The binding site on shikimate kinase poses a problem of mixed chemistry. Charged side chains, many of them arginines, lie among aromatic and aliphatic ones on a surface built from both helices and loops, and a binder has to accommodate them side by side.

Target sequence: MEIILIGFMASGKTTISQLLGQKLALPVHDLDDEIEARSKLRIPQIFRQYGEPYFRDLEADTLAATIHLPGILATGGGTPLRVRNRQAIRASGAKIILLQAAAGKIYRRLQKRSNRPLATGLSVQAVADLQANRSAAYEECADITINTGELTVQQTIERIITELGNLRHGRLPEDE

The starting design was a 67-residue minibinder with two helices: LSQEILDVWNSLEDYEQYMLDGLGLEMQDQRDAGASEEEVQAFGKKETEFFQKWFNEQEEKLKKLMQ

Folding the sequences together gives this model.
């Protein structure tokens, strides 16, 4: 892979990966689609029939098989949270792009958890610490972080291309 | 925070993504395979109940770990 996309954006990664592939003339792979193709099952079926540990092993195996292909890989939302997957992504030599709907999505998650303290038994601070740990795992993996909550799809593509150019040349973004 | 706590928390976060994105596709696959709309809706209800129960079990597990 030349490029790997990570992050929370359930629909944004698919759209962004397809358009980026068109712009860069690169093939596009989606890890969740590859998991479903290899298993011949939808991911909810895998969870239901075999459980989450089996799904996570299948995810890791599918990533290992797919990561050597040319192009752009869009990962699942939880893919980089497993240490094995994060190590494989970093060792691939690809440029790793984090797509993050940072402030708005984080606040909705914190508000949801804080409004259900008896369901989880967690304090607001404990939920914040868990989210910060999750965000840190993504950020440690990424070469480029794009906060997409403030950008259109078009602006996100242009920002990615600009940041990829800066990594190659070491120039400040304003230099074009 | 222990790795076990982080694993359960991350599982809760992934559950919403896979459930919201995947159930509709499963229901459509059944329609494409010839299931009646009544069968498809009954399947959707059972799936929702299974995942809600699973989600609640993970929340209780997290609560115990964080005591």
């Amino acid at each position: 892979m030349e490029i790997i996309l990570i992050g929370f954006m359930a629909s944004g990664k698919t759209t962004i990966s397809q358009l980026l592939g068109q712009k860069l003339a690169l093939p596009v792979h989606d890890l969740d689609d590859e998991i479903e193709a290899r298993s011949k099952l939808r991911i909810p079926q895998i969870f239901r029939q075999y459980g989450e540990p089996y799904f996570r092993d299948l995810e890791a195996d599918t990533l290992a098989a797919t990561i050597h292909l040319p192009g752009i890989l869009a990962t699942g939302g939880g893919t980089p949270l497993r240490v094995r997957n994060r190590q494989a992504i970093r060792a691939s030599g690809a440029k790793i792009i984090l797509l993050q709907a940072a402030a708005g999505k984080i606040y909705r998650r914190l508000q949801k958890r804080s409004n259900r303290p008896l369901a989880t038994g967690l304090s607001v601070q404990a939920v914040a610490d868990l989210q910060a740990n999750r965000s840190a795992a993504y950020e440690e993996c990424a070469d480029i972080t794009i906060n997409t909550g403030e950008l259109t799809v078009q602006q996100t593509i242009e920002r990615i291309i600009t940041e990829l150019g800066n990594l190659r040349h070491g120039r400040l973004p304003e230099d074009e | 925070l222990s790795q076990e706590i982080l694993d359960v928390w991350n599982s809760l976060e992934d559950y919403e993504q896979y459930m919201l994105d995947g159930l509709g596709l499963e229901m459509q696959d059944q329609r494409d395979a010839g299931a009646s709309e009544e069968e498809v809706q009954a399947f959707g209800k059972k799936e929702t109940e299974f995942f809600q129960k699973w989600f609640n079990e993970q929340e209780e597990k997290l609560k115990k770990l964080m005591q």

Every structure and binding outcome here was predicted computationally, and none was measured in an experiment. Each mutant was made from, and compared with, the parent sequence, meaning the best design at that point.

## Mutant 1: E13K

Binder E13, on the first helix, formed salt bridges with target R109 and R113 and lay against R134. Changing it to lysine was expected to hurt binding, and the mutation was dropped. The mutant could not be placed reliably on the target, but a positive charge among those arginines would probably be repelled.

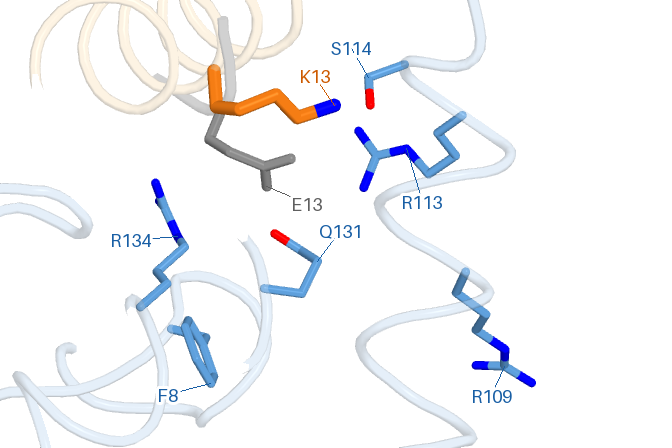
E13K is shown near target R109, R113 and R134, with the old side chain gray, the new one orange and target residues blue. Only one of the repeated predictions is pictured each time, with dashes for its possible hydrogen bonds; only those that persist from model to model count as bonds in the text.

## Mutant 2: N10Y

One turn earlier, binder N10 touched target L81 and hydrogen-bonded to R134. Tyrosine was expected to make little difference, so N10 stayed. The ring rested on both target residues and bonded to the backbone of R134. Elsewhere, binder E13 traded its salt bridge with target R109 for one with R134, and the second helix lost contact with target T120. Gains and losses may have cancelled.

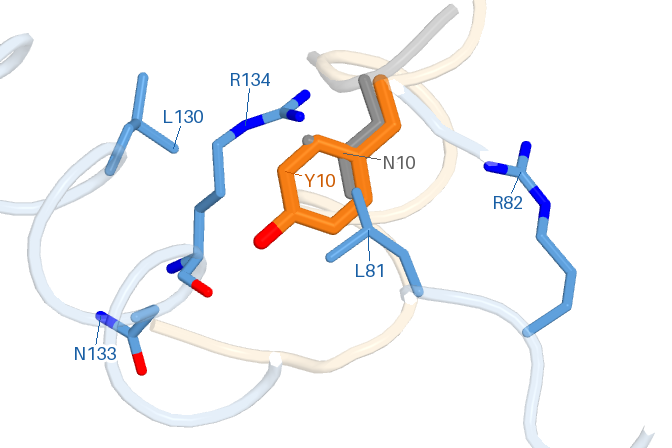
N10Y is shown beside target L81, N133 and R134.

## Mutant 3: G22I

Binder G22, in the first helix, only grazed target P44. An isoleucine here was expected to hurt badly and was not kept. No trustworthy pose emerged. Most likely the helix passed so close to the target that a bulky, branched side chain had nowhere to go.

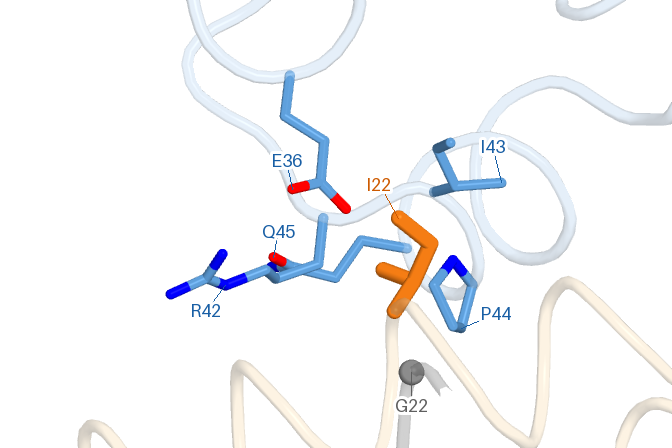
G22I is laid onto the parent's pose, near target R42, I43, P44 and Q45.

## Mutant 4: W9L/L12M

Two first-helix residues changed together. Binder W9 had lain across target R113, V127, L130 and Q131, while binder L12 just reached target R113. The pair was expected to help greatly, and this mutant became the parent sequence.

Binder L9 retained only target L130, and binder M12 brushed target I106. The whole binder shifted, bringing its L1 onto target A126 and its L6 onto target L130, while salt bridges to target R109 and R116 disappeared. Perhaps the smaller leucine let the helix settle more comfortably, although neither mutation was tested alone.

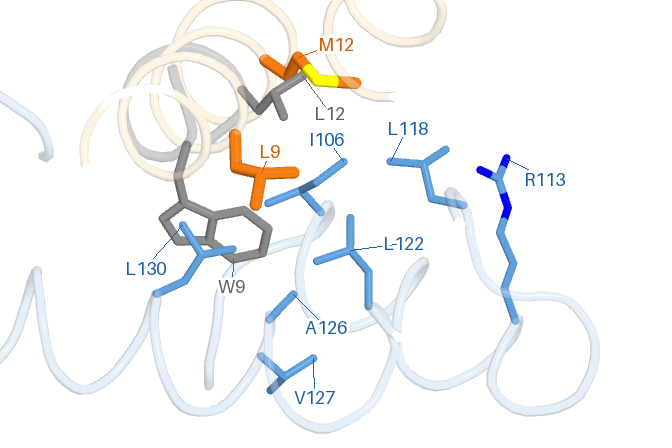
W9L/L12M is shown with target I106, R113, V127 and L130.

## Mutant 5: E26M

Further along the first helix, binder E26 leaned on target R42 and P44, with no salt bridge in this pose. Methionine was expected to help, and it was carried forward. It kept both contacts and added target Q45, while binder Y15 gained contact with target P44. A flexible nonpolar chain plausibly suited the proline ring and the arginine's hydrocarbon stem better than an unpaired carboxylate did.

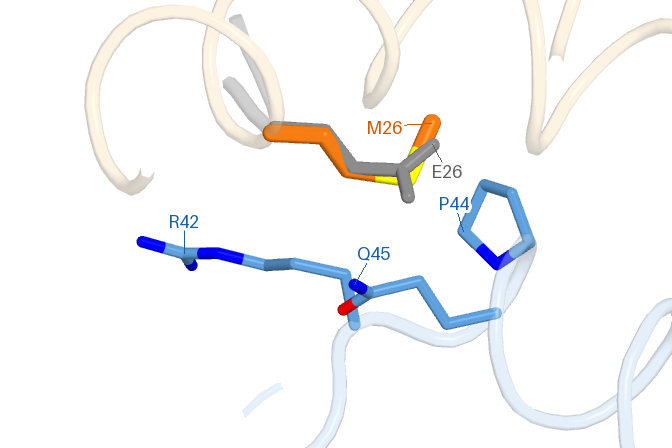
E26M is shown against target R42, P44 and Q45.

## Mutant 6: F55A

On the second helix, binder F55 rested against target R113. Trimming it to alanine was expected neither to help nor to hurt, and the parent sequence stood. Alanine made no lasting target contact, though binder E47 now lay against target R48. The ring apparently contributed little in this pose.

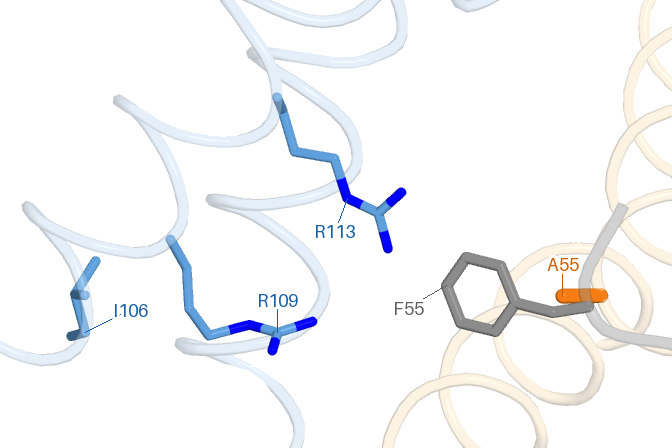
F55A is shown near target I106, R109 and R113.

## Mutant 7: E13F

In the current parent sequence, binder E13 no longer had its original salt bridges and only skimmed target L130 and R134. Replacing it with phenylalanine was expected to help, and the mutation was kept.

The ring nestled among target F8, M9, L110, L122 and L130. The binder moved again, its D21 gaining a salt bridge to target R113 and its M66 leaving target L122. Filling this hydrophobic pocket probably explained the gain, and it was a job for which neither glutamate nor lysine was well suited.

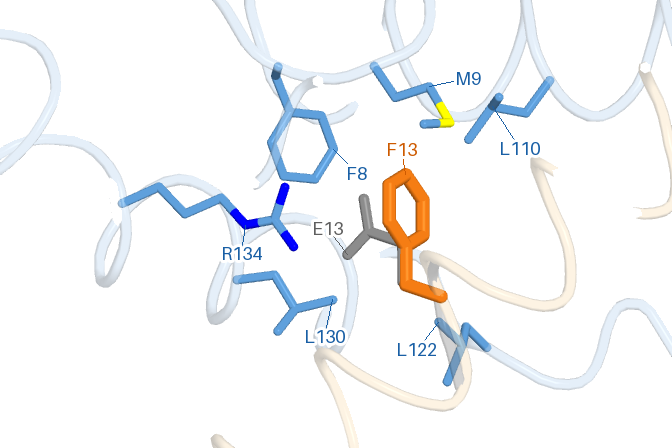
E13F is shown among target F8, M9, L110, L122 and L130, with the old binder laid onto the new pose.

## Mutant 8: L20I

Binder L20, on the first helix, touched S114 in a target loop. With its isomer isoleucine, predicted binding was essentially unchanged, and leucine remained. The new side chain met the same serine, suggesting that this contact was indifferent to where the chain branched.

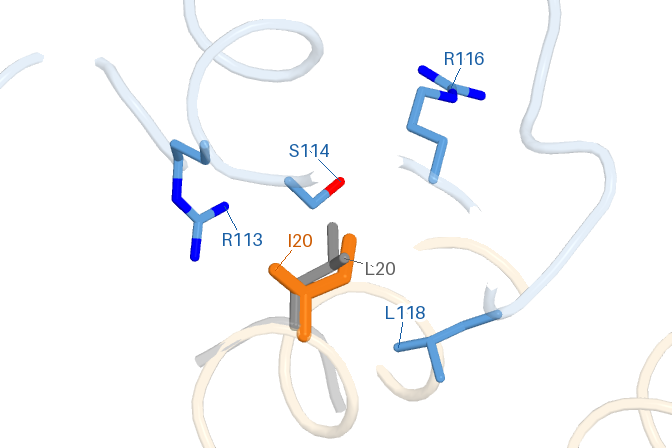
L20I is shown beside target R113, S114 and L118.

## Mutant 9: Y15R

The ring of binder Y15, also on the first helix, covered target P44 and F47. Arginine was expected to be a neutral exchange and was not adopted. It held on to target F47, but both it and binder Y18 were out of contact with target P44. The contacts did not explain why those losses cost so little.

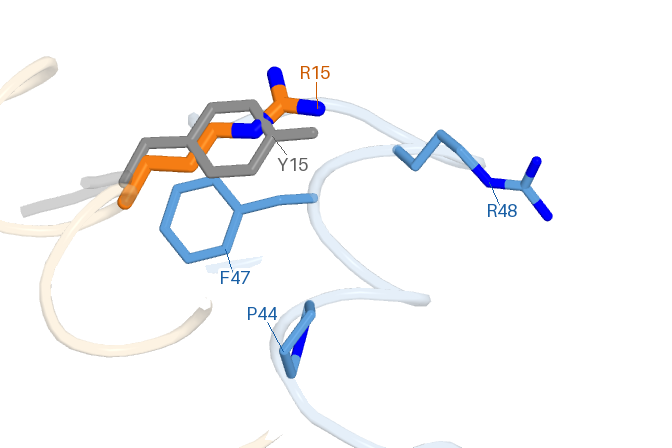
Y15R is shown with target P44, F47 and R48.

## Mutant 10: D29A

Toward the end of the first helix, binder D29 formed a salt bridge with target R42. The change to alanine was expected to hurt, so aspartate stayed. Alanine had no stable partner, and binder Y18 also slipped away from target M9. Loss of the charge pair was the simplest explanation.

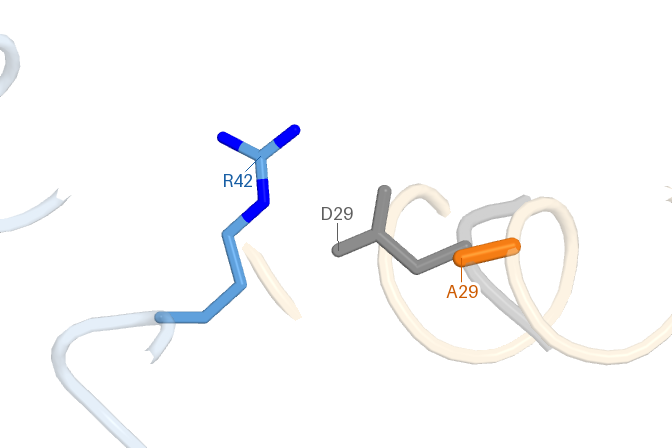
D29A is shown opposite target R42.

## Mutant 11: L20R/L23I

Binder L20 contacted target S114, whereas binder L23, a turn further on, had no consistent partner. Arginine and isoleucine in their respective places were expected to leave binding much as it was, and neither was retained. Binder R20 hydrogen-bonded to target S114 and reached L118, while binder I23 grazed target R116. Such loop contacts may have been too exposed to water to add much.

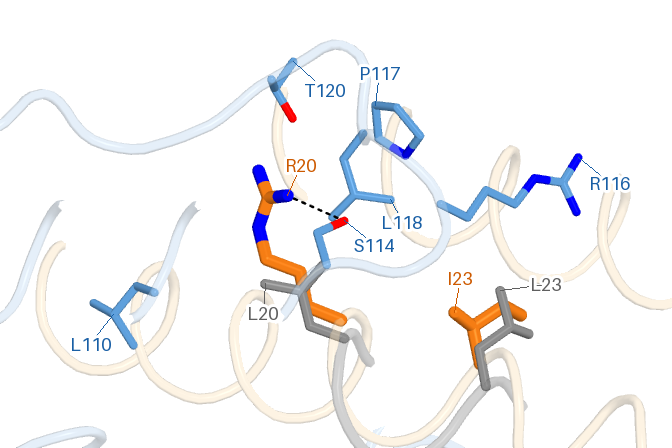
L20R/L23I is shown along target S114, R116 and L118.

## Mutant 12: S11Y

Binder S11, on the first helix, hydrogen-bonded to target E52. No appreciable change was expected from tyrosine, and serine was kept. The ring lay on target F47 and E52 and bonded to the latter's backbone, and new contacts appeared elsewhere with target L118 and T120. Why the larger interface brought no predicted benefit was unclear.

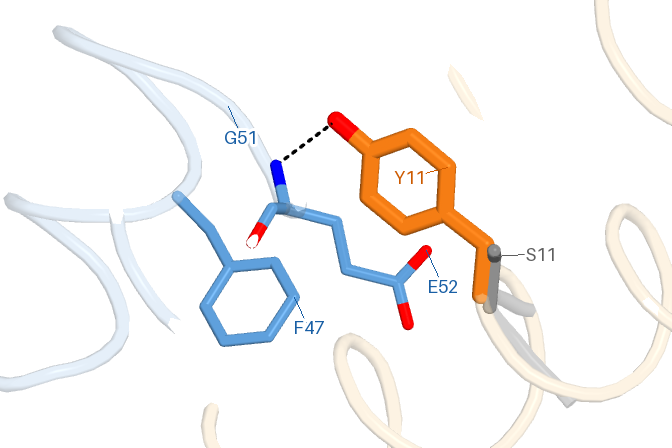
S11Y is shown next to target F47, G51 and E52.

## Mutant 13: E16N

From the first helix, binder E16 made only glancing contact with target A119, T120 and G121. Asparagine was expected to have little effect, leaving the parent sequence in place. It lightly touched target L110 instead. Neither side chain was closely engaged, which probably made the charge dispensable.

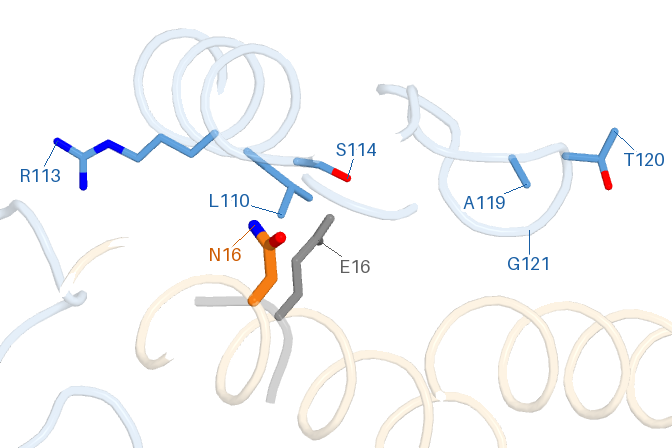
E16N is shown near target L110, A119, T120 and G121.

## Mutant 14: F55Y

By now binder F55 sat against target G121. Adding a hydroxyl to make tyrosine was expected neither to help nor to hurt, and it was not carried forward. Binder Y55 lay on target T120 and hydrogen-bonded to the backbone of G121, while binder E16 bonded to target T120. These bonds may merely have replaced ones to water.

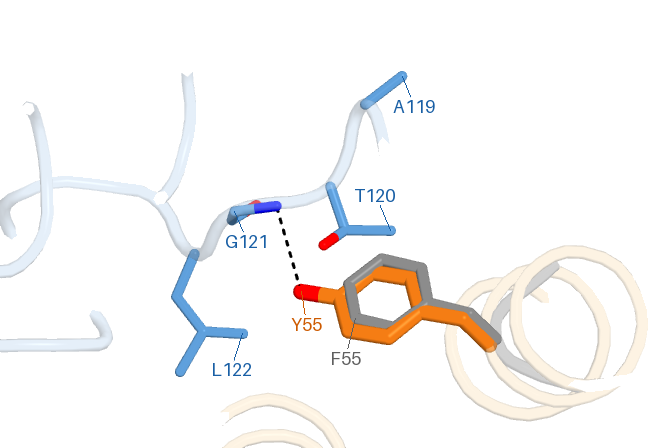
F55Y is shown beside target T120, G121 and L122.

## Mutant 15: M19G

In the middle of the first helix, binder M19 pressed against target P44. Glycine was expected to hurt severely, and methionine stayed. The glycine scarcely reached the proline, binder Y18 lost it too, and binder E47 no longer lay against target R48. The mutation likely hollowed out the packing around target P44, and glycine's flexibility may also have weakened the helix.

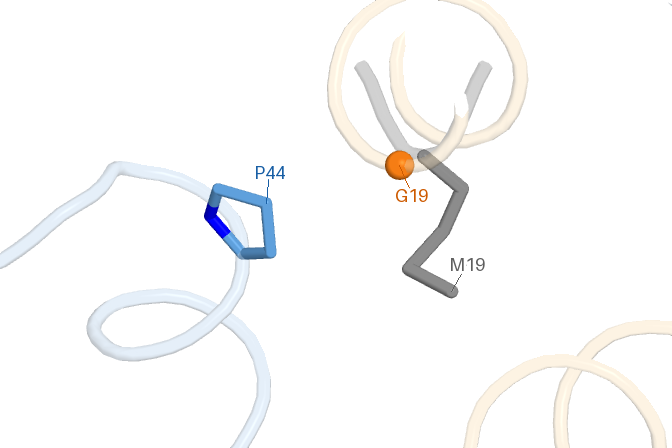
M19G is shown facing target P44.

## Mutant 16: Q52R/F55Y

On the second helix, binder Q52 brushed target L118 and A119, and binder F55 met target G121. With arginine and tyrosine substituted together, expected binding stayed about level, so the parent sequence was unchanged. Binder R52 lay against target P117 and hydrogen-bonded to the backbones of P117 and L118. Binder Y55 touched target T120, while binder Y18 lost target M9. Again, extra bonds to this loop seemed to be worth little.

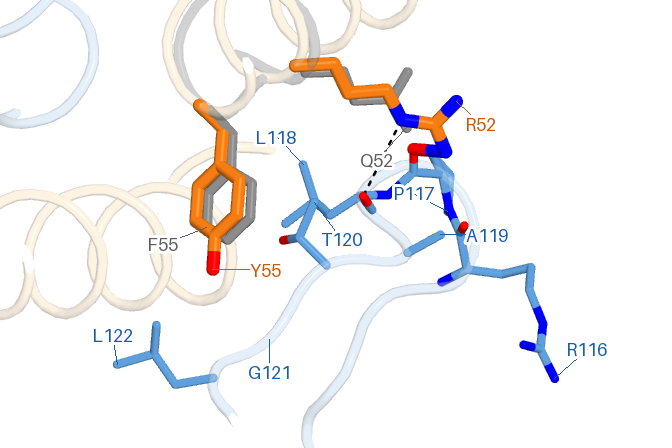
Q52R/F55Y is shown along target P117, L118, T120 and G121.

## Mutant 17: D14E/F55I

Binder D14, on the first helix, formed salt bridges with target R56 and R134, close to the like charge of target E52. It became glutamate, while binder F55, resting on target G121, became isoleucine. The combination was expected to hurt and was set aside.

Binder E14 kept both bridges and bonded to the backbone of target G78, but binder I55 had no steady contact, and binder F13 lost target M9 and L130. The longer acid may have nudged that ring partly out of its pocket. The earlier tolerance at binder position 55 fitted this reading, but the two effects were not separated.

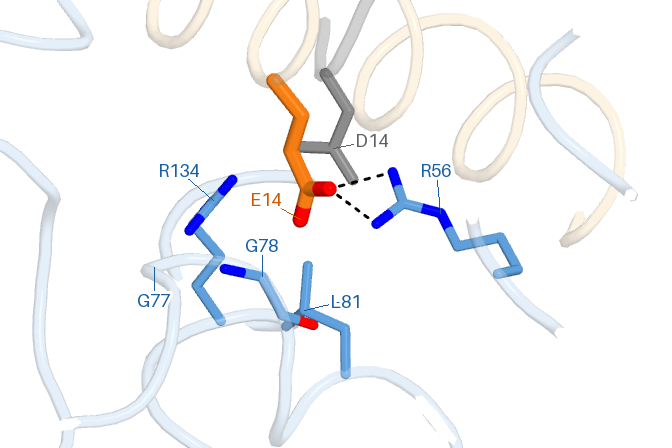
D14E is shown with target R56, G78 and R134.

## The resulting design

The best design was mutant 7, which carried W9L/L12M/E13F/E26M. It had a confidently modelled interface and was predicted to bind far better than the start.

Its sequence: LSQEILDVLNSMFDYEQYMLDGLGLMMQDQRDAGASEEEVQAFGKKETEFFQKWFNEQEEKLKKLMQ

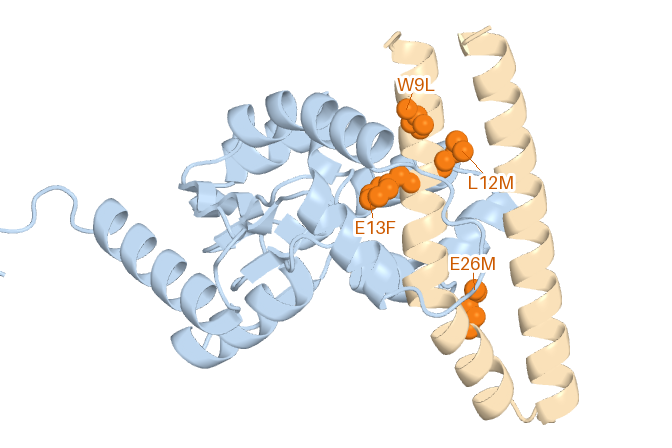
The whole final complex is shown with the target pale blue, the binder pale orange and the side chains that differ from the start as orange spheres.

## What this target wants

The predictions favored a binder whose first helix carried most of the interface, with nonpolar side chains on two patches. At one, binder F13 filled the pocket lined by target F8, M9, L110, L122 and L130, alongside binder L9 and M12, which were favored as a pair. At the other, binder M19 and M26 closed around target P44, with glycine much preferred to bulky isoleucine at binder position 22. Binder Y18 reached into both patches, although it was never mutated.

The models also favored acids that had an arginine partner. Binder D29 paired with target R42, the only such pair in the final design tested by a single mutation. Binder D14 paired with target R56 and R134, binder D21 with target R113, and binder E47 with target R48.

Changes the predictions disfavored were lysine at binder position 13, bulk at 22, loss of the side chain at 19, loss of the acid at 29, and D14E/F55I in combination. Larger side chains at binder positions 10 and 11 brought no predicted advantage, and neither did extra hydrogen bonds to the target loop from S114 to G121.